Interviewer: The target is Phenol degradation protein meta, from an unclassified Rhizobacter, or possibly one domain of it. The site spans several strands and neighboring loops.

The target sequence is: MYSPLTYHYSRDPDHQYVWMVGVERERPNGVVSGLTYFSNSFGQPSAYAYVGQRLTDFSDWNRLYAQWTAGLIYGYKPPFDDKVPLNYRGFSPGLVLTVGWQLTPTLSTQVNVLGNSALMFQLSAVVP

The starting binder, a nanobody, is: EVQLVESGGGLVQAGGSLRLSCVASGIDDGLYRMAWYRQPPGNERDWVATIYRTLTDYADSVKGRFTVSRDNAKNTLYLQMNSLEPEDTATYYCWDILNNIWGQGTLVTVSS

Computed backbone of the complex, before any changes:
């Protein structure tokens, strides 16, 4: 599995529309790694490179998964470089929390929690 | 390196049953996300079934007749095919989606 194709919608009076594309690799033990390219909430091109863990062991809910990722965000530059913590020359640490639903063995949808002000709705498909 | 070997194909009369096996070798993590495809004579490969964790999905043409399962202790993926029809005649392939590895296929022929 390599590429989540995502559409996301962010509603905030001060924010522009945010969309994202990316690739993610899931290993059988639930470890994920990935790279996303997105327009941040202020219209700046940004990237997020990450590693994380997918959690699927919810005994009554075999389609439910949770996920956390941690990594580096690049692309929050002046005048918006203060909108993410620990920003140094456009680089900032990132943590994303996720709740998702496996629609089919190859298609899933998820909600990513982006800080305290945004939810990203993502659709992911397994590609060969 | 992972290799997949299908077996269990053969000639069967309509209404009969076959069980296909796909044995994975060179395993480090077992069978995680796997699929069955089939290629009818003179046609392209068609999706048959996919398995991921406890989830299964089937093409409409095989729902209720085919069942995919796996035995992780034996590193084997199964396709149980019941109520076979002549239209099910094809070469059947297993596919390890995460490693992008295909087996060589096993021929199933369903006669009237």
């Amino acid at each position: 599995m390599y590429s989540p194709l995502t559409y996301h919608y962010s509603r905030d009076p001060d924010h522009q529309y945010v969309w994202m594309v990316g690739v993610e690799r899931e290993r059988p033990n639930g470890v994920v790694s990935g790279l996303t390219y997105f327009s941040n909430s202020f219209g700046q091109p940004s990237a997020y490179a990450y590693v994380g863990q997918r959690l699927t062991d919810f005994s009554d809910w075999n389609r439910l998964y949770a996920q956390w990722t941690a990594g580096l965000i690049y692309g929050y530059k002046p005048p918006f470089d203060d909108k993410v913590p620990l920003n140094y020359r456009g680089f900032s640490p990132g943590l994303v929390l996720t709740v998702g639903w496996q629609l089919t063995p190859t298609l899933s949808t998820q909600v990513n929690v982006l800080g305290n002000s945004a939810l990203m709705f993502q659709l992911s498909a397994v590609v060969p | 390196e992972v290799q997949l070997v299908e077996s269990g194909g053969g000639l069967v009369q309509a209404g009969g049953s076959l069980r296909l096996s796909c044995v994975a070798s060179g395993i480090d993590d077992g069978l995680y996300r796997m699929a069955w495809y089939r290629q009818p004579p003179g046609n392209e490969r068609d999706w048959v079934a996919t398995i991921y964790r406890t989830l299964t999905d089937y093409a409409d043409s095989v729902k209720g007749r085919f069942t995919v399962s796996r035995d992780n202790a034996k590193n084997t993926l199964y396709l149980q095919m019941n109520s076979l029809e002549p239209e099910d005649t094809a070469t059947y392939y297993c596919w390890d989606i995460l490693n992008n590895i295909w087996g060589q296929g096993t021929l199933v022929t369903v006669s009237s």

How do they meet?

Designer: All structures and binding outcomes here come from prediction, not measurement. Numbering is sequential along each chain, not by an antibody scheme. The binder's Tyr32 and Arg33 in CDR1 and Tyr52 in CDR2 make polar contacts with target Glu26. Thr50, Tyr52, Leu55 and Asp57 of CDR2 gather around target Pro105, while Trp95 in CDR3 rests on target Pro128.

Interviewer: Round one is L55G. Would it bind more weakly than the starting design, or more strongly?

Designer: More weakly, by prediction. The binder's Leu55 lies against target Arg63, Gln102 and Pro105, and the variant has no reliable pose. Glycine removes that side chain and loosens the backbone, either of which could hurt.

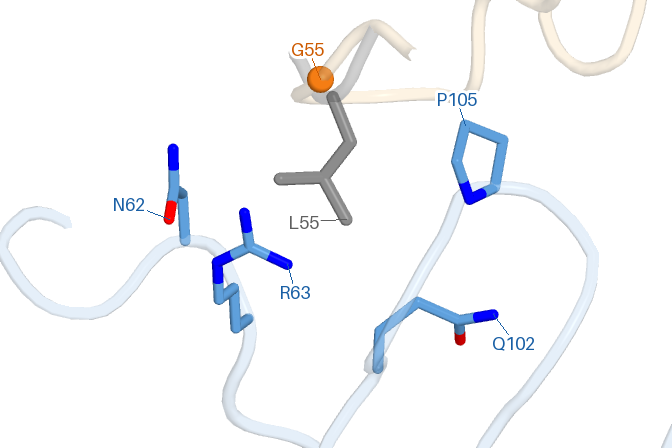
L55G overlaid on the earlier pose, with the old side chain gray, the new residue orange, and target Asn62, Arg63, Gln102 and Pro105 blue. Throughout, dashed lines are the polar contacts of just the one model drawn; the discussion ignores those that don't recur across predictions.

Interviewer: Does Y52K reduce affinity?

Designer: Yes, predicted affinity falls. The binder's Tyr52 hydrogen-bonds to target Glu26 and leans on Gln102 and Pro105. Lysine could in principle pair with glutamate, but it lacks the ring's broad surface. That explanation is an inference, since the variant cannot be placed confidently.

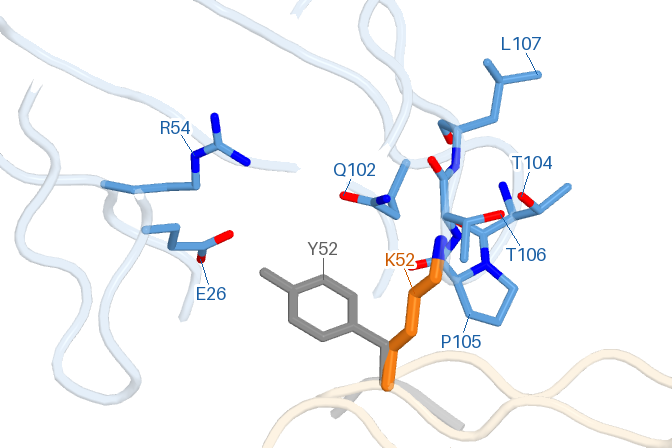
Y52K overlaid on the earlier pose, near target Glu26, Gln102 and Pro105.

Interviewer: Next is T50G+L55R. Does it bind more poorly, as a colleague thinks?

Designer: Yes, the prediction agrees. Both original CDR2 residues touch target Pro105, and no dependable pose emerges without them. Glycine may leave a gap, and arginine may be repelled by target Arg63, but their effects cannot be separated.

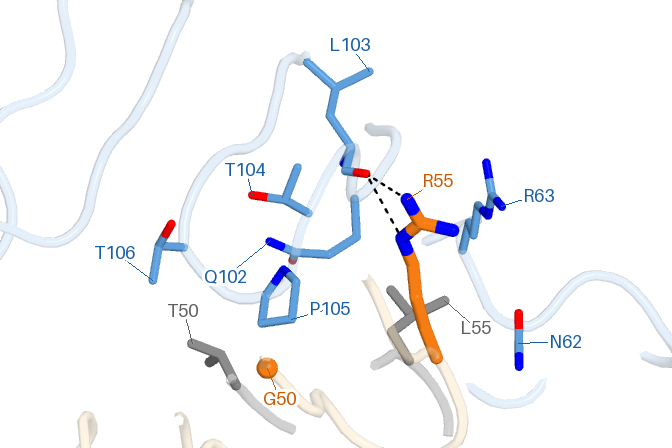
T50G+L55R with target Arg63, Gln102 and Pro105.

Interviewer: After R33G+N100R, does the binder attach better?

Designer: No, it is expected to attach less well, and its position is uncertain. The binder's Arg33 forms a salt bridge with target Glu26, hydrogen-bonds to the Pro105 backbone and contacts Val126. Asn100 in CDR3 only grazes target Pro128, so losing the arginine seems the likelier cause.

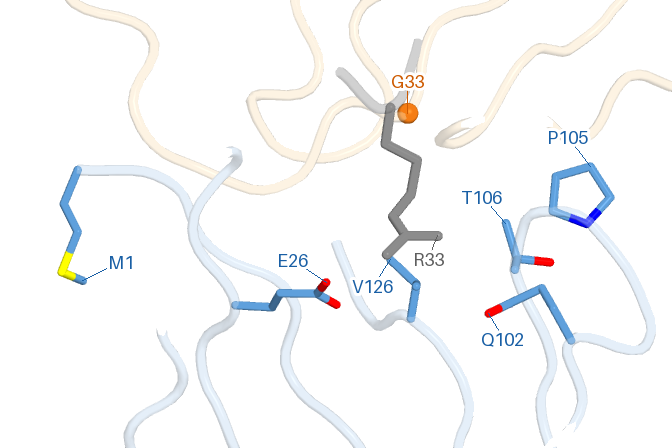
R33G with target Glu26, Pro105 and Val126.

Interviewer: How well does it bind after Y52Q+R53I?

Designer: Probably less well, with no clear pose predicted. Glutamine can hydrogen-bond but has no ring to lay against target Pro105. Isoleucine's side chain cannot replace the hydrogen bond from binder Arg53 to target Thr56. Either loss could matter.

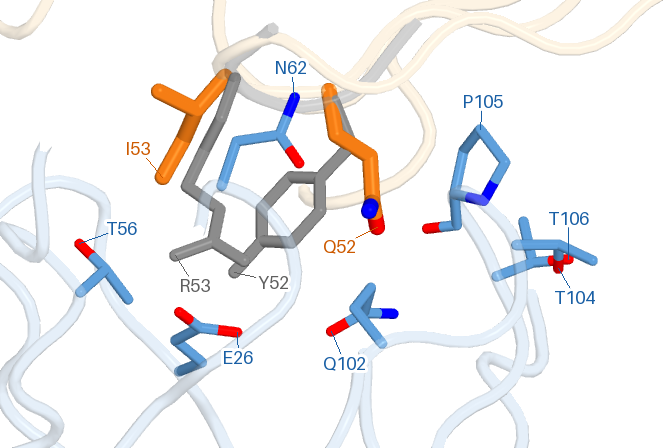
Y52Q+R53I overlaid on the earlier pose, near target Glu26, Thr56 and Pro105.

Interviewer: Does I97V+L98D leave binding unchanged?

Designer: No, predicted binding goes up, making this the current lead. In CDR3, Ile97 brushes target Thr106 and Val126, and the smaller valine keeps only the latter contact. Binder position 98 trades a faint touch on target Glu26 for one on Val126. A polar residue may suit this rim better than leucine, but such light contacts do not explain the gain.

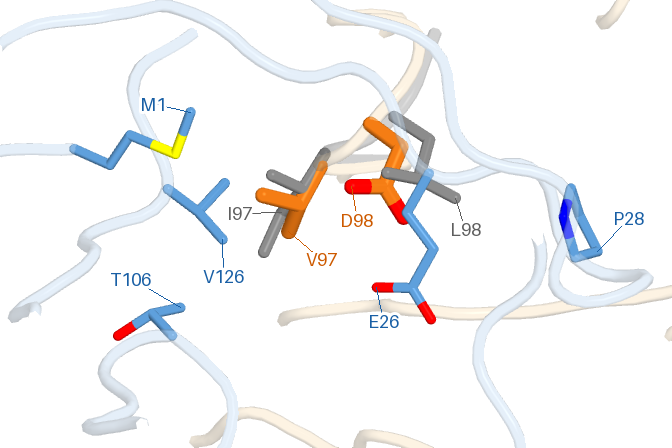
I97V+L98D with target Glu26, Thr106 and Val126.

Interviewer: Would Y52M+N99W bind more weakly than the current lead, or more strongly?

Designer: More weakly, the prediction suggests. Binder Met52 still covers target Gln102 and Pro105 but loses tyrosine's hydrogen bond to Glu26. In CDR3, Asn99 skims target Arg25, whereas tryptophan finds no lasting partner. The pose also shifts: binder Arg53 gains a salt bridge to target Glu26, binder Leu55 meets target Pro105, and binder Thr54 loses its hydrogen bond to target Asn62. Those gains apparently fail to compensate.

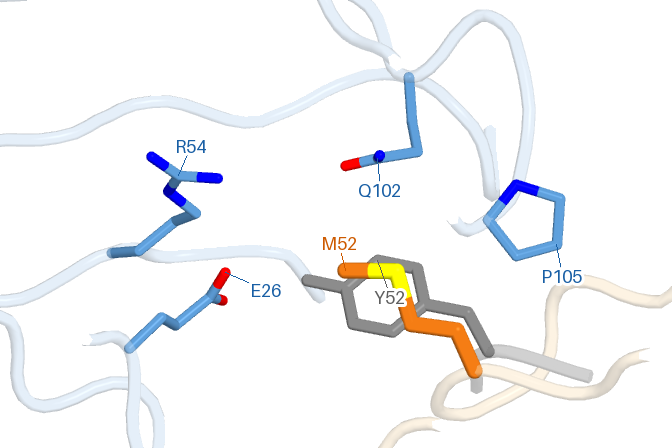
Y52M with target Glu26, Gln102 and Pro105.

Interviewer: Does Y52I+D57R lower affinity?

Designer: Yes, computed affinity drops sharply, and the pose is unresolved. Both original CDR2 residues sit against target Pro105. Isoleucine lacks the hydroxyl that reaches target Glu26, while arginine reverses a charge and adds bulk. Together they may disrupt the fit around the proline.

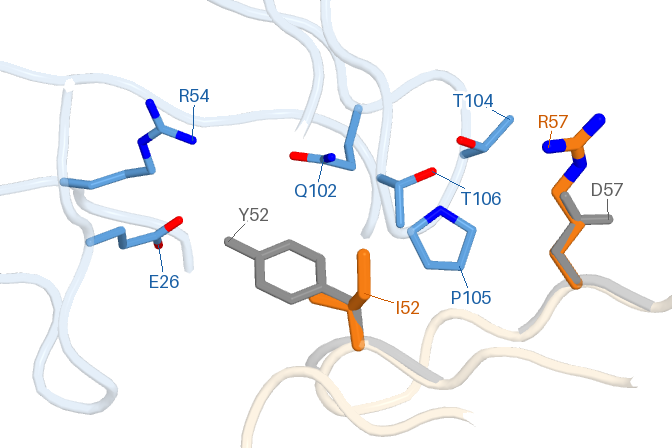
Y52I+D57R overlaid on the earlier pose, near target Glu26, Gln102 and Pro105.

Interviewer: With T50Y+L55F, is my colleague right to expect poorer binding?

Designer: Yes, modelled binding is poorer. Binder Thr50 touches target Pro105, and binder Leu55 touches target Arg63 and Gln102. Two aromatic rings may crowd this patch, though there is no trustworthy pose to confirm that.

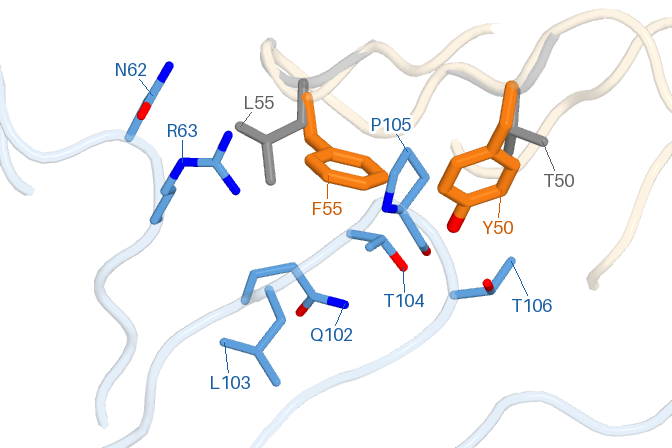
T50Y+L55F overlaid on the earlier pose, near target Arg63, Gln102 and Pro105.

Interviewer: Does the binder attach better after L55I?

Designer: Yes, it is predicted to attach better, and the mutation joins the current lead. Binder Ile55 keeps leucine's contacts with target Arg63 and Gln102 and regains the one with Pro105. Isoleucine is the same size but branches nearer the backbone, so the benefit probably comes from shape.

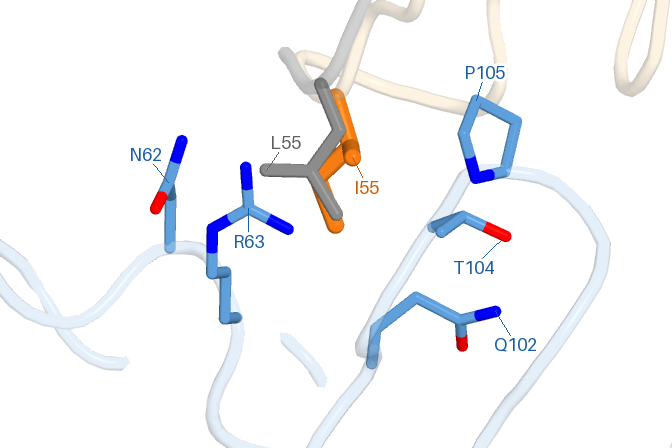
L55I with target Arg63, Gln102 and Pro105.

Interviewer: After T50V+Y52S, how well does it bind?

Designer: Far less well in the prediction, which settles on no convincing pose. Valine resembles threonine in shape but has no hydroxyl. Serine is probably too short to reach target Glu26 or cover Gln102 and Pro105 as binder Tyr52 does. Neither mutation is isolated here.

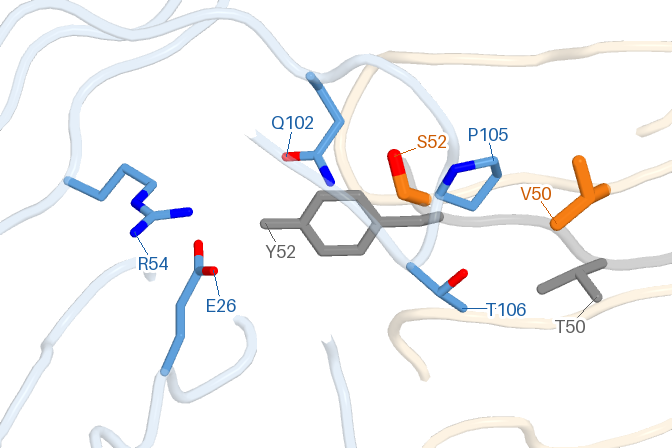
T50V+Y52S with target Glu26, Gln102 and Pro105.

Interviewer: Does N99D leave binding as it is?

Designer: Yes, predicted binding is about the same, so the current lead keeps Asn99. Aspartate turns a glancing contact with target Arg25 into a salt bridge. The cost of drawing both charges away from water may cancel their attraction.

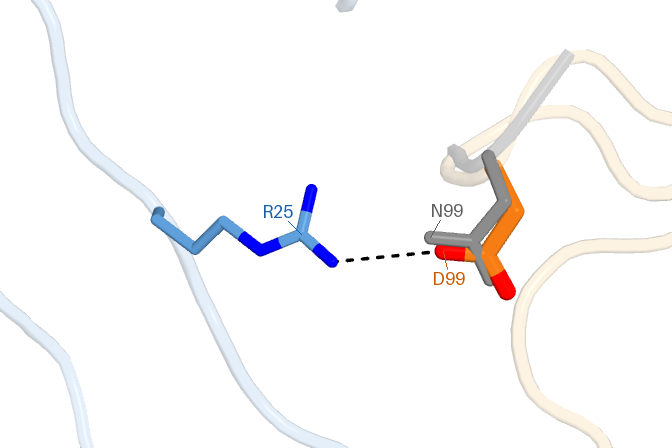
N99D with target Arg25.

Interviewer: Would N100D weaken binding or strengthen it?

Designer: Probably neither, as the predictions are roughly equal, and it is not kept. Neither asparagine nor aspartate at this CDR3 position holds a consistent contact with the target, so the added charge seems to have little to act on.

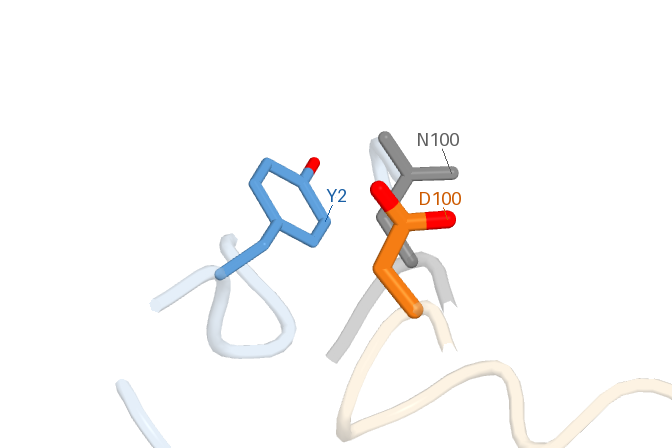
N100D with target Tyr2.

Interviewer: Does Y32I+D98Q reduce affinity?

Designer: No, it raises predicted affinity greatly, and both mutations enter the current lead. Going into this round, binder Tyr32 rests only on target Pro28, whereas isoleucine fits against both Glu26 and Pro28. Binder Gln98 keeps aspartate's light contacts with target Arg25 and Val126 and adds one with Glu26.

Meanwhile, binder Arg53 gains a salt bridge to target Glu26 and a hydrogen bond to the Pro28 backbone. A smaller side chain and one less negative charge may let the loops settle around that glutamate, but the credit belongs to the pair.

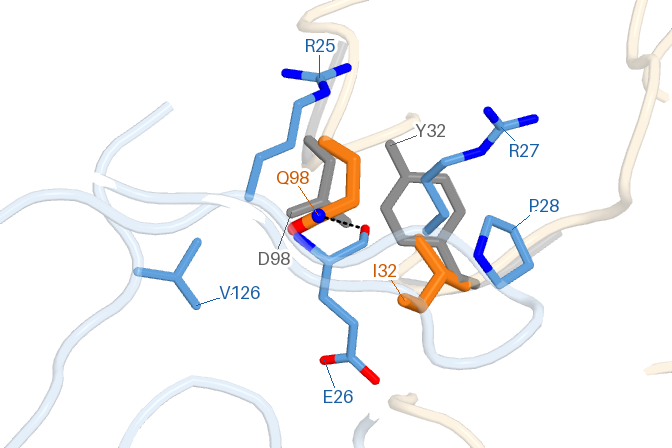
Y32I+D98Q with target Arg25, Glu26, Pro28 and Val126.

Interviewer: For Q98D+N99D, my colleague expects poorer binding than the current lead. Is that so?

Designer: No, computed binding is comparable, and the current lead stays. Binder position 98 keeps the same faint contacts, while position 99 exchanges a hydrogen bond to target Arg25 for a salt bridge. Tolerating the return of aspartate hints that binder Ile32 matters more in the previous round, though the second mutation clouds that comparison.

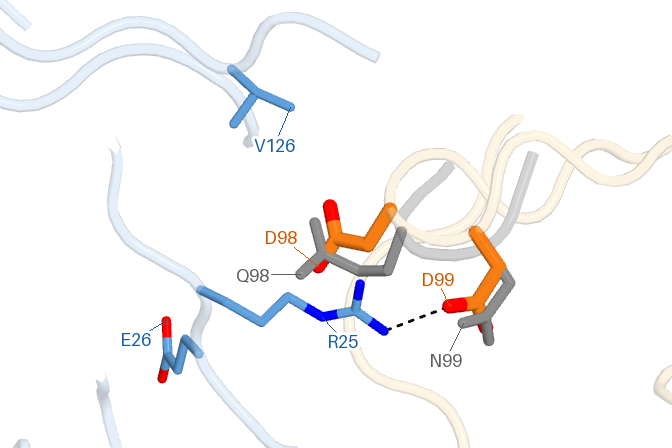
Q98D+N99D with target Arg25, Glu26 and Val126.

Interviewer: After R33F, does the binder attach better?

Designer: No, it is predicted to attach far less well. Phenylalanine keeps the contact with target Val126 and adds Met1, but loses arginine's hydrogen bond to the target's Pro105 backbone. Extra nonpolar contact seems a poor substitute for that bond and the positive charge.

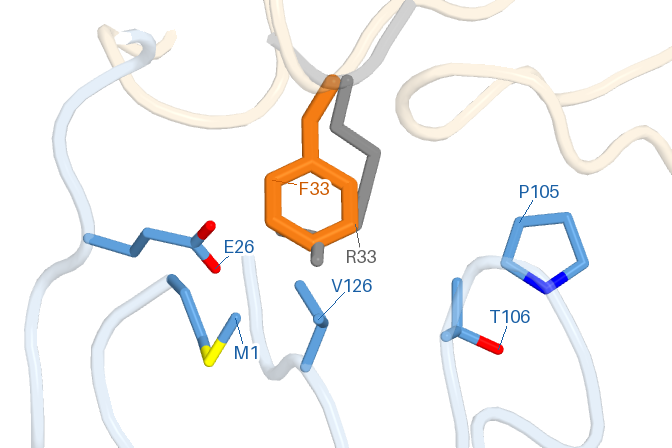
R33F with target Met1, Pro105 and Val126.

Interviewer: How well does it bind after R53Y?

Designer: Less well, as modelled. Binder Tyr53 still lies on target Thr56, but the salt bridge to Glu26 becomes a hydrogen bond, and the bond to the Pro28 backbone disappears. Arginine's charged, branching tip can apparently serve both partners in a way one hydroxyl does not.

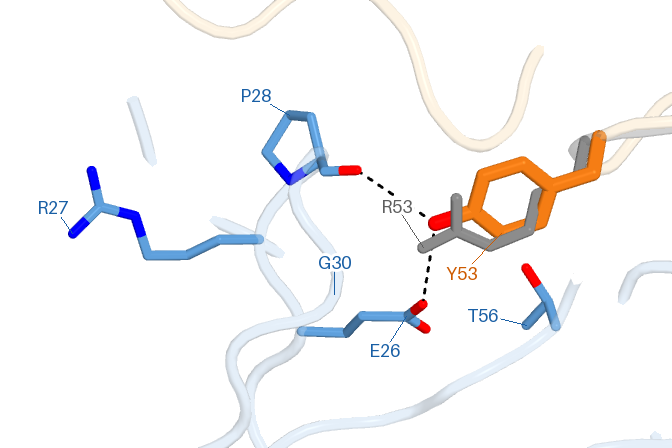
R53Y with target Glu26, Pro28 and Thr56.

Interviewer: Which design comes out best overall?

Designer: The one carrying Y32I+L55I+I97V+L98Q relative to the start. Its predicted binding is far better, with moderate confidence in the interface.

Its sequence is: EVQLVESGGGLVQAGGSLRLSCVASGIDDGLIRMAWYRQPPGNERDWVATIYRTITDYADSVKGRFTVSRDNAKNTLYLQMNSLEPEDTATYYCWDVQNNIWGQGTLVTVSS

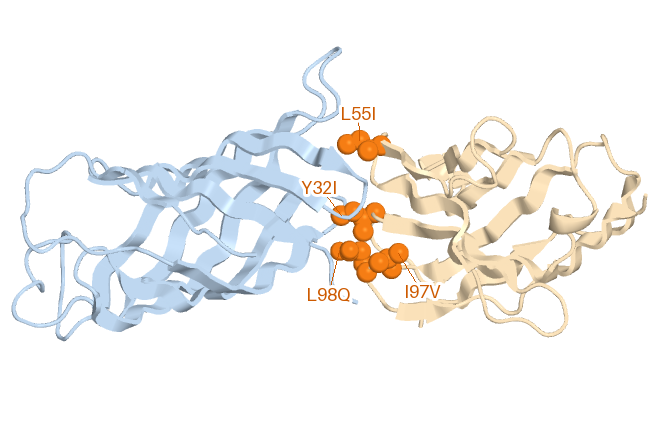
The final complex, with the target pale blue, the binder pale orange and the side chains that differ from the start as orange spheres.

Interviewer: What does this target want from a binder?

Designer: The predictions favor polar partners for target Glu26 and a close fit around target Pro105. On the binder, that means tyrosine at 52 to supply both, arginine at 53 to engage target Glu26 and the Pro28 backbone, and arginine at 33 to bond with the target's Pro105 backbone. They favor compact, branched isoleucine at binder position 55, and also at 32, where it arrives together with Gln98. Binder Thr50 and Asp57 complete the patch around the proline, though neither is varied alone.

In CDR3, valine at 97 with a polar residue at 98 is favored, while extra negative charge at 99 or 100 brings no predicted gain. The predictions argue against replacing the binder's Tyr52, Arg33 or Arg53, stripping position 55 to glycine, or putting aromatic rings at 50 and 55 together.